# Computed mutants of a minibinder against a PD-(D/E)XK nuclease superfamily protein

The target is a PD-(D/E)XK nuclease superfamily protein from Bacillota.

Target sequence: MNAPVEFPHSFSAALSHNKTWIGDKLMEYTRRQIREKCSCDFKSVKTFYQADVVNYLGNSSDTGESYNEIVAEFVLENLDTFLHSIPQITREASYRNSSHDGEYSASSNRVEEITAIRLFNHCKDGTEYDFIGRIIDYQTPLKSKRSDTAGKIDLLAYDGDTLRLLELKKPDSMETMLRCVLEAYTYLKTVDTAKLLCDYELPASSSILACPLVFKGGNQWAEMQKDRTQLKKLMAALGSKPYYITERGNSLYIEEK

Starting design, the first template: SEREALLEDLIATLEIFGELQGRPPPNVRSFDEEEIDEALSLFAAIVEPEEDISEEELQEKLEDVREVLDSDDYTYMRMFFHFLRKAKRILRK

Modelled complex:
């Protein structure tokens, strides 16, 4: 595309001049419209967590309900489909990546990845975090082949009984808590859990849960302080419990509240 | 340069979207060159004064952007580009 040669010099100015009425017209959806968008996007359950309606913190224009509450309600109404429509990908290579040595690029703006590596490095000597146990790996790939469209599990934490697949968000992440919950669970359904446990030399009888790991005082934590009845019901149905990071000096801590 | 002017227009437009949404956008100047190139390519295609981008071309270019941006930034930018297409159609009149 060679568009830079004839770009519009005044588009931002035109938009700025018309900002208020354009915002009013284009940024508000009714409860019905939100549910229609859910129905459309839910046709691909494995990517539903990426849908715009999952990731928007606004309220419906007619009922005043949070988008995320309406979407959580929709997922609960279609829970069986959500639980059973995400195909597993069994990775041919080991899930355990031998190159994960705790090093990271100082030039990266990947704060979430750096945070994950910091948590992993804390646990290298067998040290455990409260509630979640030992961080045993980070950035666990889900793809079997390069053509697969699957993400990576941010962190694996084992407490001696339960392996938690943790979806990590940076302190100032603009992502919704609903996104975190749905993304983590999607990864749980995508991974071959028996192979995962085997590759990390964990007991085959271990329980496996997918949970958010977010910063206390961040946007996701703030959502949980609001009236989020449907989101909380969905989290309970998925076995998803939030874990919160606090930072004091150079150290990270894990809390449940 | 023409590229820098387009980038400035992208950034200014993105700031307006951020004000409307009530959330700050990603810092596009901190993107690497490939990320900026793909974002600029889609921005230019959408704001083209003589034509509206087709749904097919939009989805193809969104996939190109998705392949280079991290998930958090892509989520925001996807909403921005959908907004931009609709805003451009209204303003074209």
């Amino acid at each position: 595309m060679n568009a830079p040669v004839e770009f519009p010099h005044s588009f931002s100015a035109a938009l700025s001049h018309n900002k208020t009425w354009i915002g009013d017209k284009l940024m508000e959806y009714t409860r019905r419209q939100i549910r229609e968008k859910c129905s459309c996007d839910f046709k691909s359950v494995k990517t539903f967590y990426q849908a715009d309606v999952v990731n928007y913190l606004g309220n419906s224009s007619d009922t005043g309900e949070s988008y995320n509450e309406i979407v959580a309600e929709f997922v609960l109404e279609n829970l069986d489909t959500f639980l059973h429509s995400i195909p597993q990908i069994t990775r041919e290579a080991s899930y355990r990546n031998s190159s994960h040595d705790g090093e990271y690029s100082a030039s990266s703006n990947r704060v979430e990845e750096i945070t994950a590596i910091r948590l992993f490095n804390h646990c290298k000597d067998g040290t455990e975090y409260d509630f979640i146990g030992r961080i045993i790996d980070y950035q666990t790939p889900l793809k079997s082949k390069r053509s697969d469209t699957a993400g990576k599990i941010d962190l694996l934490a084992y407490d001696g009984d339960t392996l938690r697949l943790l979806e990590l968000k940076k302190p100032d992440s603009m992502e919704t808590m609903l996104r975190c919950v749905l993304e983590a669970y999607t990864y749980l359904k995508t991974v071959d859990t028996a192979k995962l446990l085997c590759d990390y030399e964990l007991p085959a009888s271990s329980s496996i849960l997918a949970c958010p790991l977010v910063f206390k005082g961040g946007n996701q934590w703030a959502e949980m302080q609001k009236d989020r009845t449907q989101l909380k019901k969905l989290m309970a149905a998925l076995g998803s419990k939030p874990y919160y990071i606090t930072e004091r000096g150079n150290s990270l801590y894990i809390e449940e509240k | 340069s023409e590229r820098e002017a387009l980038l400035e227009d992208l950034i200014a437009t993105l700031e307006i979207f951020g004000e409307l949404q009530g959330r700050p956008p990603p810092n596009v100047r901190s993107f690497d060159e490939e990320e900026i190139d793909e974002a600029l390519s889609l921005f230019a295609a959408i704001v083209e004064p003589e034509e509206d981008i087709s749904e097919e071309e939009l989805q193809e270019k969104l996939e190109d952007v998705r392949e280079v941006l991290d998930s958090d930034d892509y989520t925001y930018m996807r909403m921005f580009f959908h907004f931009l297409r609709k805003a451009k159609r209204i303003l074209r009149k």

Structures and effects alike are computed, not measured: each effect reported here rests on how well a structure prediction model rates the interface, and whether any of these designs really binds is unknown.

## E19D, R23K and E57W

Binder E19, on helix 1, forms a salt bridge with target K19. Binder R23, in the loop after that helix, lies against target L57 and M174 and hydrogen-bonds to the backbone of M174. Binder E57, on helix 3, has no steady contact with the target. The mutant shortens the acid, swaps arginine for lysine and places a tryptophan at 57.

Predicted binding is weaker, and the template stays as it is. The model offers no pose firm enough to show new contacts. One plausible factor is that lysine keeps the positive charge of arginine but has fewer ways to hydrogen-bond; the three changes cannot be separated.

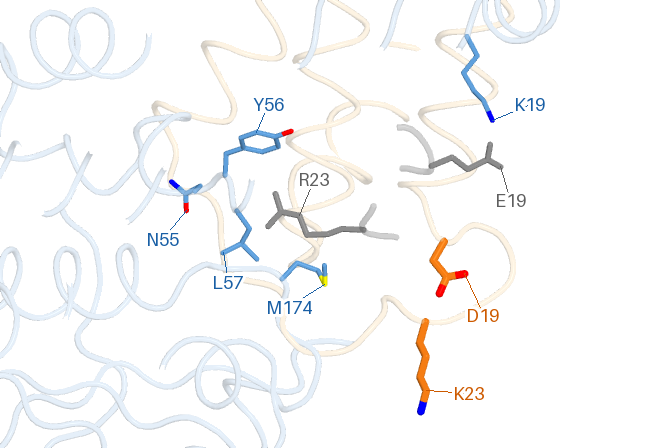
E19D and R23K laid onto the template's pose, with old side chains in gray, new ones in orange and target residues K19, N55, Y56, L57 and M174 in blue. These views use one predicted model apiece and draw its polar contacts as dashes; a bond that most other predictions lack is treated as absent in the text.

## I16Q and L91Q

Two greasy residues become glutamine. Binder I16, on helix 1, touches target S12, L15, S16 and K19. Binder L91, near the end of helix 4, sits among target F11, A14, L15, N18 and I22.

The model sees the pair as harmless, with predicted binding about level, and the template is kept. Q16 hydrogen-bonds to the backbone of target S12 and S16 while still touching L15, S16 and K19. Q91 keeps F11, A14 and I22 but loses L15 and N18. Elsewhere, binder R23 gains a salt bridge with target E223 and T75 a hydrogen bond to E175, while binder Q21 lets go of M27. The new polar contacts probably offset the lost greasy ones.

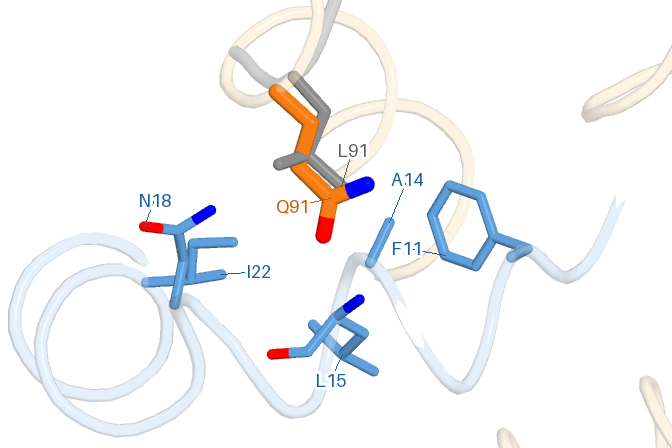
L91Q beside target residues F11, A14, L15, N18 and I22.

## I16L and T75I

Position 16 now receives leucine, an isomer of the isoleucine that touches target S12, L15, S16 and K19. On helix 4, binder T75 rests against target N55 and hydrogen-bonds to R179; isoleucine replaces it.

This mutant is less likely to bind, by the model, and neither change is carried forward. Its pose is too uncertain to read contacts from. Isoleucine has no hydroxyl, so the bond to R179 cannot be kept, which may contribute. How much leucine 16 matters is left open.

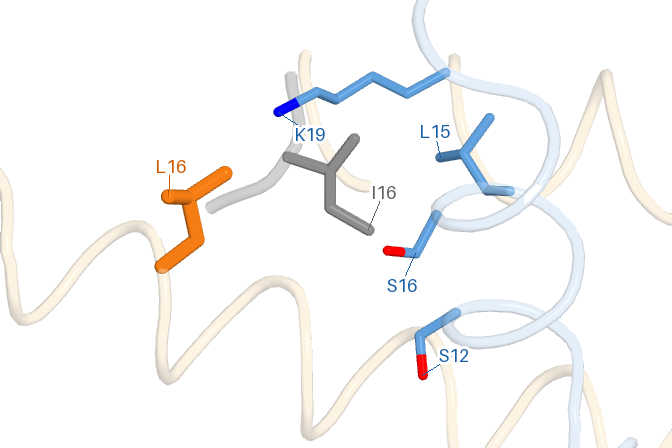
I16L laid onto the template's pose, beside target residues S12, L15, S16 and K19.

## K86I and L91S

Binder K86, on helix 4, lies along target L26, and here it becomes isoleucine. Binder L91, in its pocket of F11, A14, L15, N18 and I22, becomes serine.

The result is a predicted loss, and the template does not change. No dependable pose comes with it. Serine is small and polar, so it likely fills the space among those target residues poorly. Glutamine at 91, tried earlier alongside I16Q, is longer and kept part of that contact. The share owed to K86I is unknown.

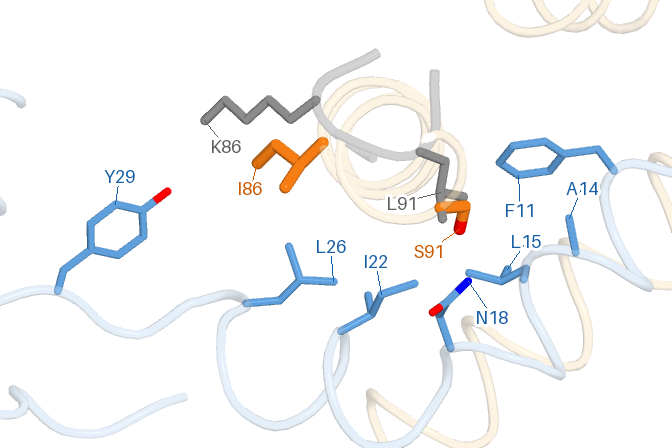
L91S and K86I with target residues F11, A14, L15, N18, I22, L26 and Y29.

## L6T, Q21F and D72Y

Binder L6, on helix 1, has no steady target contact. Binder Q21, at the end of the same helix, touches target M27. Binder D72, at the start of helix 4, hydrogen-bonds to target S173 but also sits near E175, an acid like itself. The mutant puts threonine, phenylalanine and tyrosine at these positions.

Predicted to bind more weakly, it leaves the template in place. The model is not sure enough of the pose to show what the new residues touch. Tyrosine would remove the clash of charges with E175, but it is also much bulkier than aspartate, which may cost more than it saves. That remains a guess while three changes are mixed.

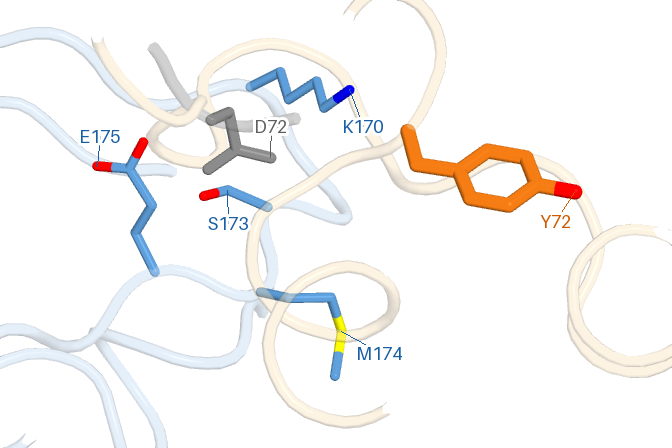
D72Y laid onto the template's pose, near target residues K170, S173, M174 and E175.

## E19N and R23S

Both partners of the first mutant return with different replacements. Binder E19, paired with target K19, becomes asparagine. Binder R23, held by L57 and the backbone of M174, becomes serine.

The model expects this mutant to be harmful to binding, so the template carries on untouched. Its contacts cannot be read with confidence. Both changes remove a charge, and serine is far too short to replace arginine's reach, so a loss is unsurprising, though which position costs more is not shown.

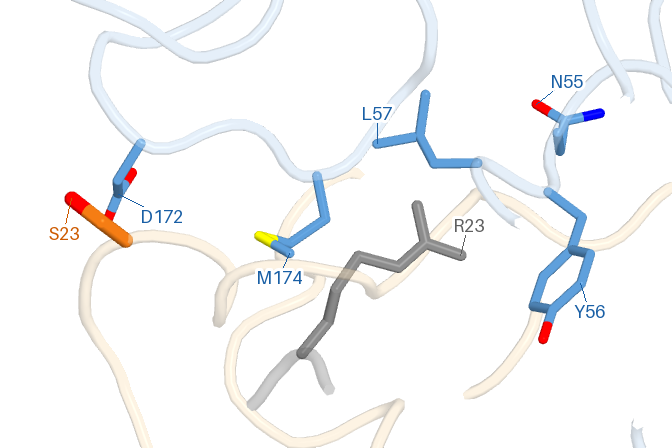
R23S laid onto the template's pose, with target residues N55, Y56, L57, D172 and M174.

## S71T and F83L

Binder S71, on helix 4, comes only marginally near target E175 and R179; threonine adds a methyl group there. Further along the helix, binder F83 sits among target L15, I22, L26 and M27, and leucine takes its place.

Predicted binding is weaker, and both changes are dropped. The pose is again unreliable. Leucine is greasy but smaller than phenylalanine and lacks its aromatic ring, so it probably fills this greasy patch less completely.

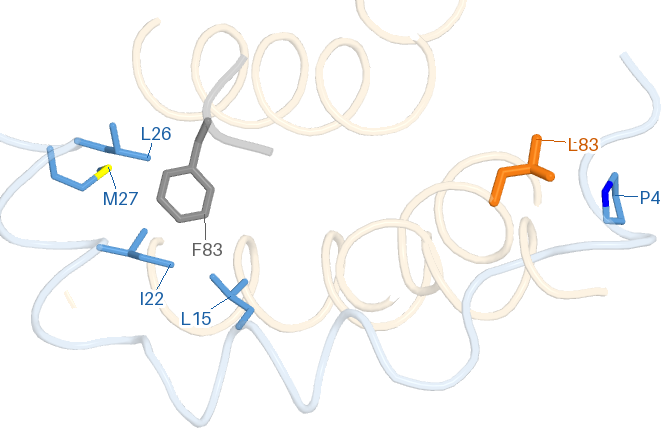
F83L laid onto the template's pose, among target residues P4, L15, I22, L26 and M27.

## P24Q and K86L

Binder P24, in the loop next to R23, only just reaches target M174, and it becomes glutamine. Binder K86, lying along target L26, becomes leucine.

By the model, this mutant is less likely to bind than the template, which stays. No settled pose explains why. Leucine might seem a natural neighbor for L26, yet greasy replacements at 86 have now appeared only in weaker mutants, each time with a second change. Lysine's long chain may already serve L26 while its charge stays in water.

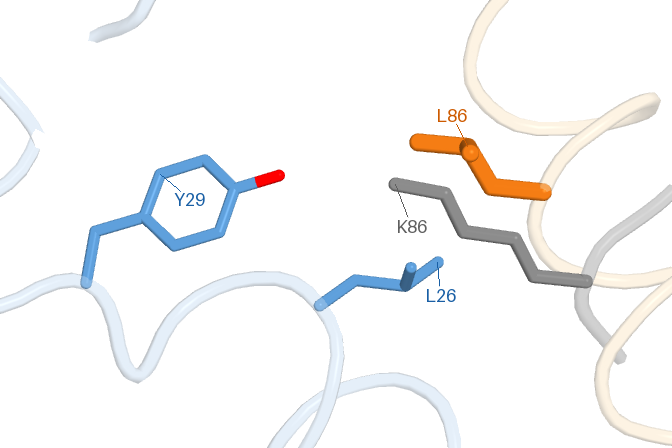
K86L near target residues L26 and Y29.

## D9E and T13S

Binder D9, on helix 1, touches target F11 and hydrogen-bonds to S12, through both its side chain and its backbone. One turn on, binder T13 also touches F11. Glutamate lengthens the acid by one carbon; serine trims a methyl group from threonine.

Predicted binding is stronger, and both changes enter the template. E9 now hydrogen-bonds to target S10 and S12 and to the backbone of F11 and S12, while S13 keeps only faint contact with F11, S12 and L15. The longer acid's wider reach is the likelier source of the gain, though the two changes are not tested apart.

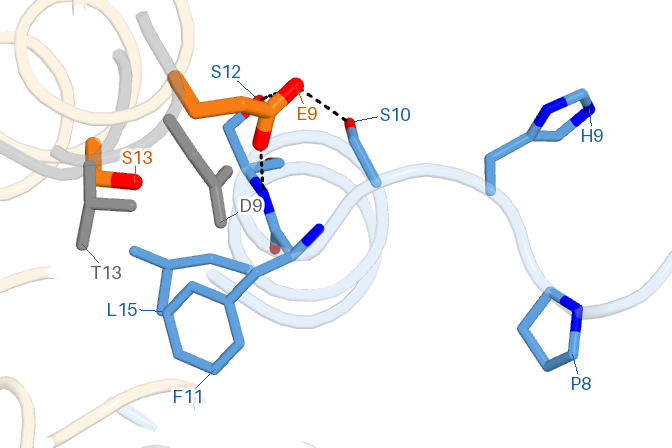
D9E and T13S with target residues P8, H9, S10, F11, S12 and L15.

## L20M and R23M

In the new template, binder L20, on helix 1, touches target K19, G23 and M27. Binder R23 lies against L57 and M174 and forms a salt bridge with E223. Both become methionine.

The mutant is predicted to bind far more weakly, and the template holds. It has no trustworthy pose. Methionine at 23 is uncharged and cannot pair with E223, a probable part of the large loss; the effect of M20 is not isolated.

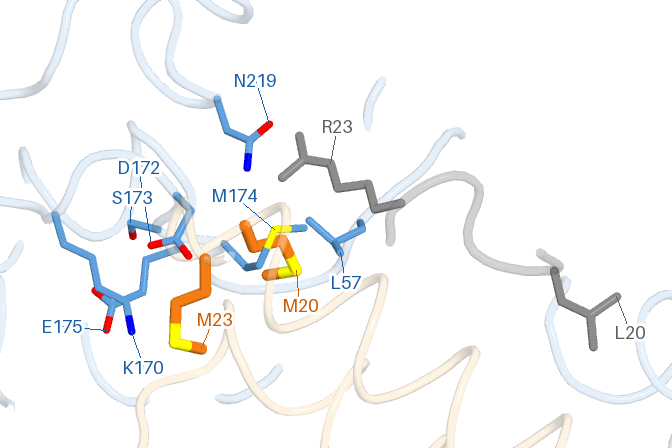
L20M and R23M laid onto the template's pose, with target residues L57, K170, D172, S173, M174, E175 and N219.

## E9R, E35D and K88L

Binder E9, with its hydrogen bonds to S10, S12 and the backbone of F11 and S12, is turned into arginine. Binder E35, on helix 2, has no steady target contact and becomes aspartate. Binder K88, on helix 4, touches target F11 and becomes leucine.

A large predicted loss follows, and nothing is carried forward. The model gives no clear view of the new contacts. Reversing the charge at 9 gives up the acid that its bonding network relies on, a reasonable suspect, but K88L could also contribute.

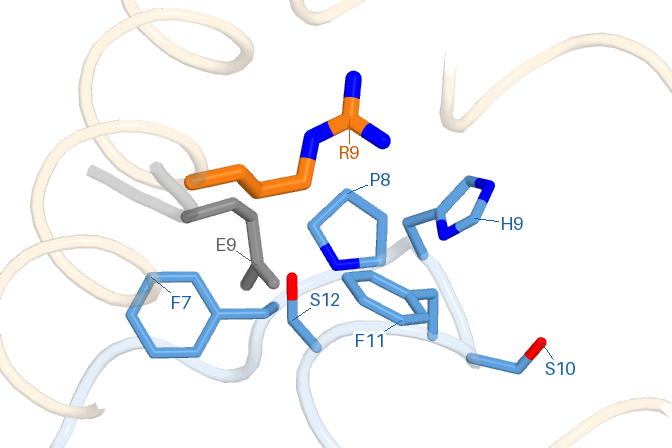
E9R with target residues F7, P8, H9, S10, F11 and S12.

## E9M, I16L and L20Y

Three helix 1 positions change together. E9 keeps its hydrogen bonds in the template, I16 touches target L15, S16 and K19, and L20 touches K19, G23 and M27. They become methionine, leucine and tyrosine.

This combination is predicted to be very harmful, so the template remains. Its pose is not dependable. Methionine cannot replace the acid's hydrogen bonds, and tyrosine is bulky for a site next to G23; either could matter.

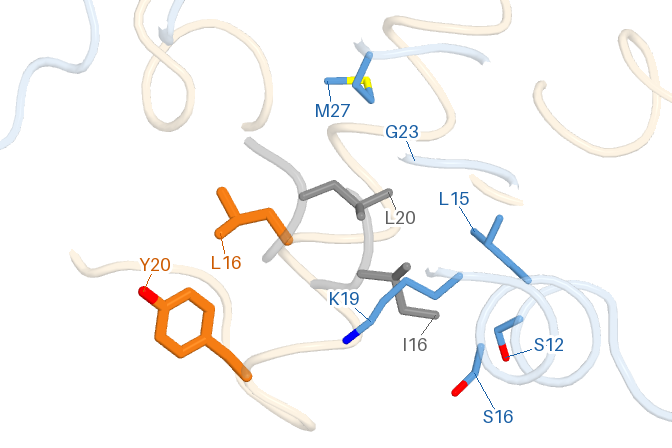
L20Y and I16L laid onto the template's pose, beside target residues S12, L15, S16, K19, G23 and M27.

## L14A and Y76F

Binder L14, on helix 1, has no steady contact with the target, and alanine shortens it. Binder Y76, on helix 4, touches target M174, and phenylalanine removes only its hydroxyl.

The model predicts much tighter binding, and both changes join the template. A14 still makes no steady target contact, and F76 still touches M174. Elsewhere, binder R23 adds hydrogen bonds to the backbone of S173 and E175, and M79 reaches D52. Losing a hydroxyl beside greasy M174 may help, but the direct contacts do not account for so large a gain.

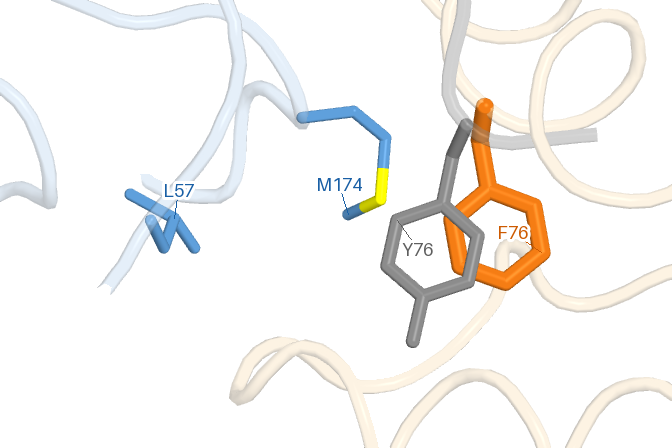
Y76F beside target residues L57 and M174.

## I16L, F31M and F83V

I16L returns, now with two other changes. Binder F31, in a loop, has no steady target contact and becomes methionine. F83, among target L15, I22, L26 and M27, becomes valine.

Predicted binding is far weaker, and the template is unchanged. Here the contacts can be read, in a shifted pose. L16 loses K19, M31 still touches nothing steadily, and V83 keeps only L26. Binder F17 loses M27, L20 loses G23, and R23 loses its bond to the backbone of S173. New contacts, F43 with F7, R66 with Q50 and an E67 salt bridge with K143, do not make up for this. Valine is probably too small for the patch phenylalanine fills.

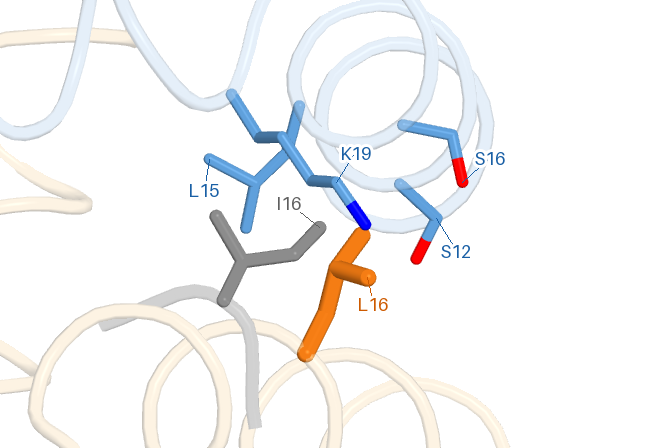
I16L with target residues S12, L15, S16 and K19.

## L20A and V47S

Binder L20, still beside K19, G23 and M27, is cut back to alanine. Binder V47, on helix 2, touches target F11 and becomes serine.

The mutant is much less likely to bind, by the model, and the template stays. No firm pose is available. Both changes shrink a greasy side chain, and serine adds polarity next to F11, so lost greasy contact is the likely cause.

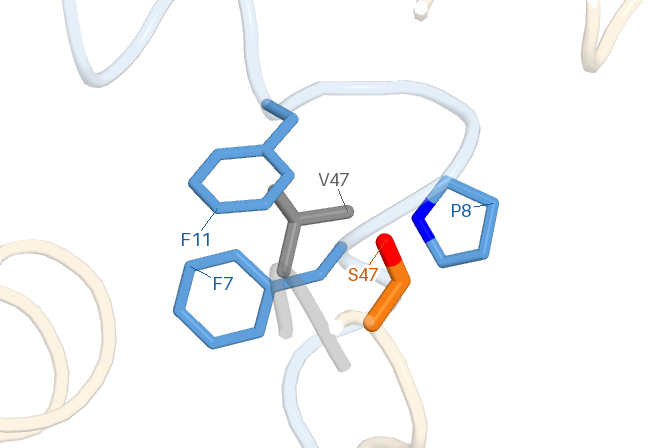
V47S with target residues F7, P8 and F11.

## S1G, H82K and I90L

Binder S1, at the start of the chain, has no steady target contact and becomes glycine. Binder H82, on helix 4, lies at the edge of contact with target D52 and becomes lysine. Binder I90 touches target W21, K25 and L26 and becomes leucine.

Predicted binding is stronger, and all three changes are kept. G1 remains without steady contact, L90 touches the same residues as before, and K82 forms a salt bridge with D52. That new charge pair is the plainest candidate for the gain, though it is not tested alone.

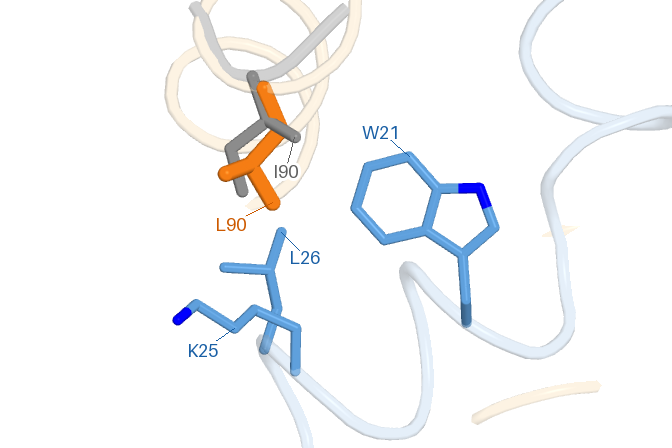
I90L beside target residues W21, K25 and L26.

## The final design

The last template is the best design overall, with a large predicted gain over the start. It carries S1G, D9E, T13S, L14A, Y76F, H82K and I90L.

Final design: GEREALLEELIASAEIFGELQGRPPPNVRSFDEEEIDEALSLFAAIVEPEEDISEEELQEKLEDVREVLDSDDYTFMRMFFKFLRKAKRLLRK

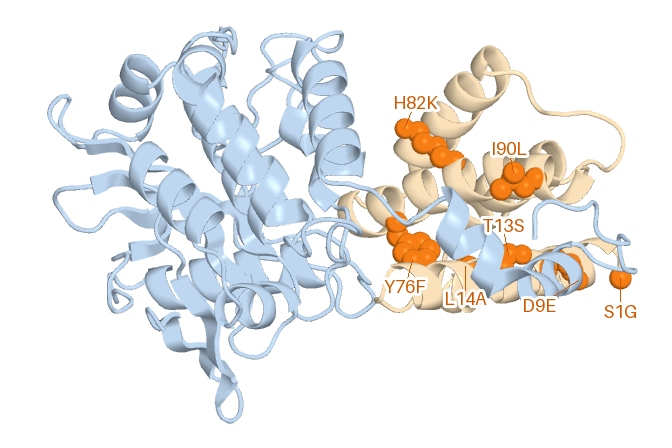
The whole final complex, target in pale blue and binder in pale orange, with the side chains that differ from the start shown as orange spheres.

## What this target wants from a binder

The predictions favor a binder that presents helix 1, helix 4 and the loop at R23. Around target F11, L15, I22, L26 and M27 they favor greasy side chains of the right size: leucine at 20 and phenylalanine at 83, with valine at 47 against F11. Every replacement tried at these positions sits in a weaker mutant, always with other changes. Position 91 seems more forgiving, since glutamine passes where serine does not, and position 90 accepts isoleucine or leucine.

Charged and polar groups matter just as much. Position 9 favors an acid, best as glutamate, near target S10 and S12. Position 23 favors arginine, which reaches E223 and the backbone from S173 to E175; lysine, serine and methionine all accompany losses. Glutamate at 19 suits target K19, and lysine at 82 suits D52.

Some cautions are less certain. Greasy replacements for K86 are best avoided, and so is leucine at 16, although glutamine there is tolerated alongside L91Q. Aspartate 72 is a compromise: in the final model it pairs with target K170 yet sits near the acids E112 and E175. Since nearly every mutant combines changes, these are leads to test one at a time.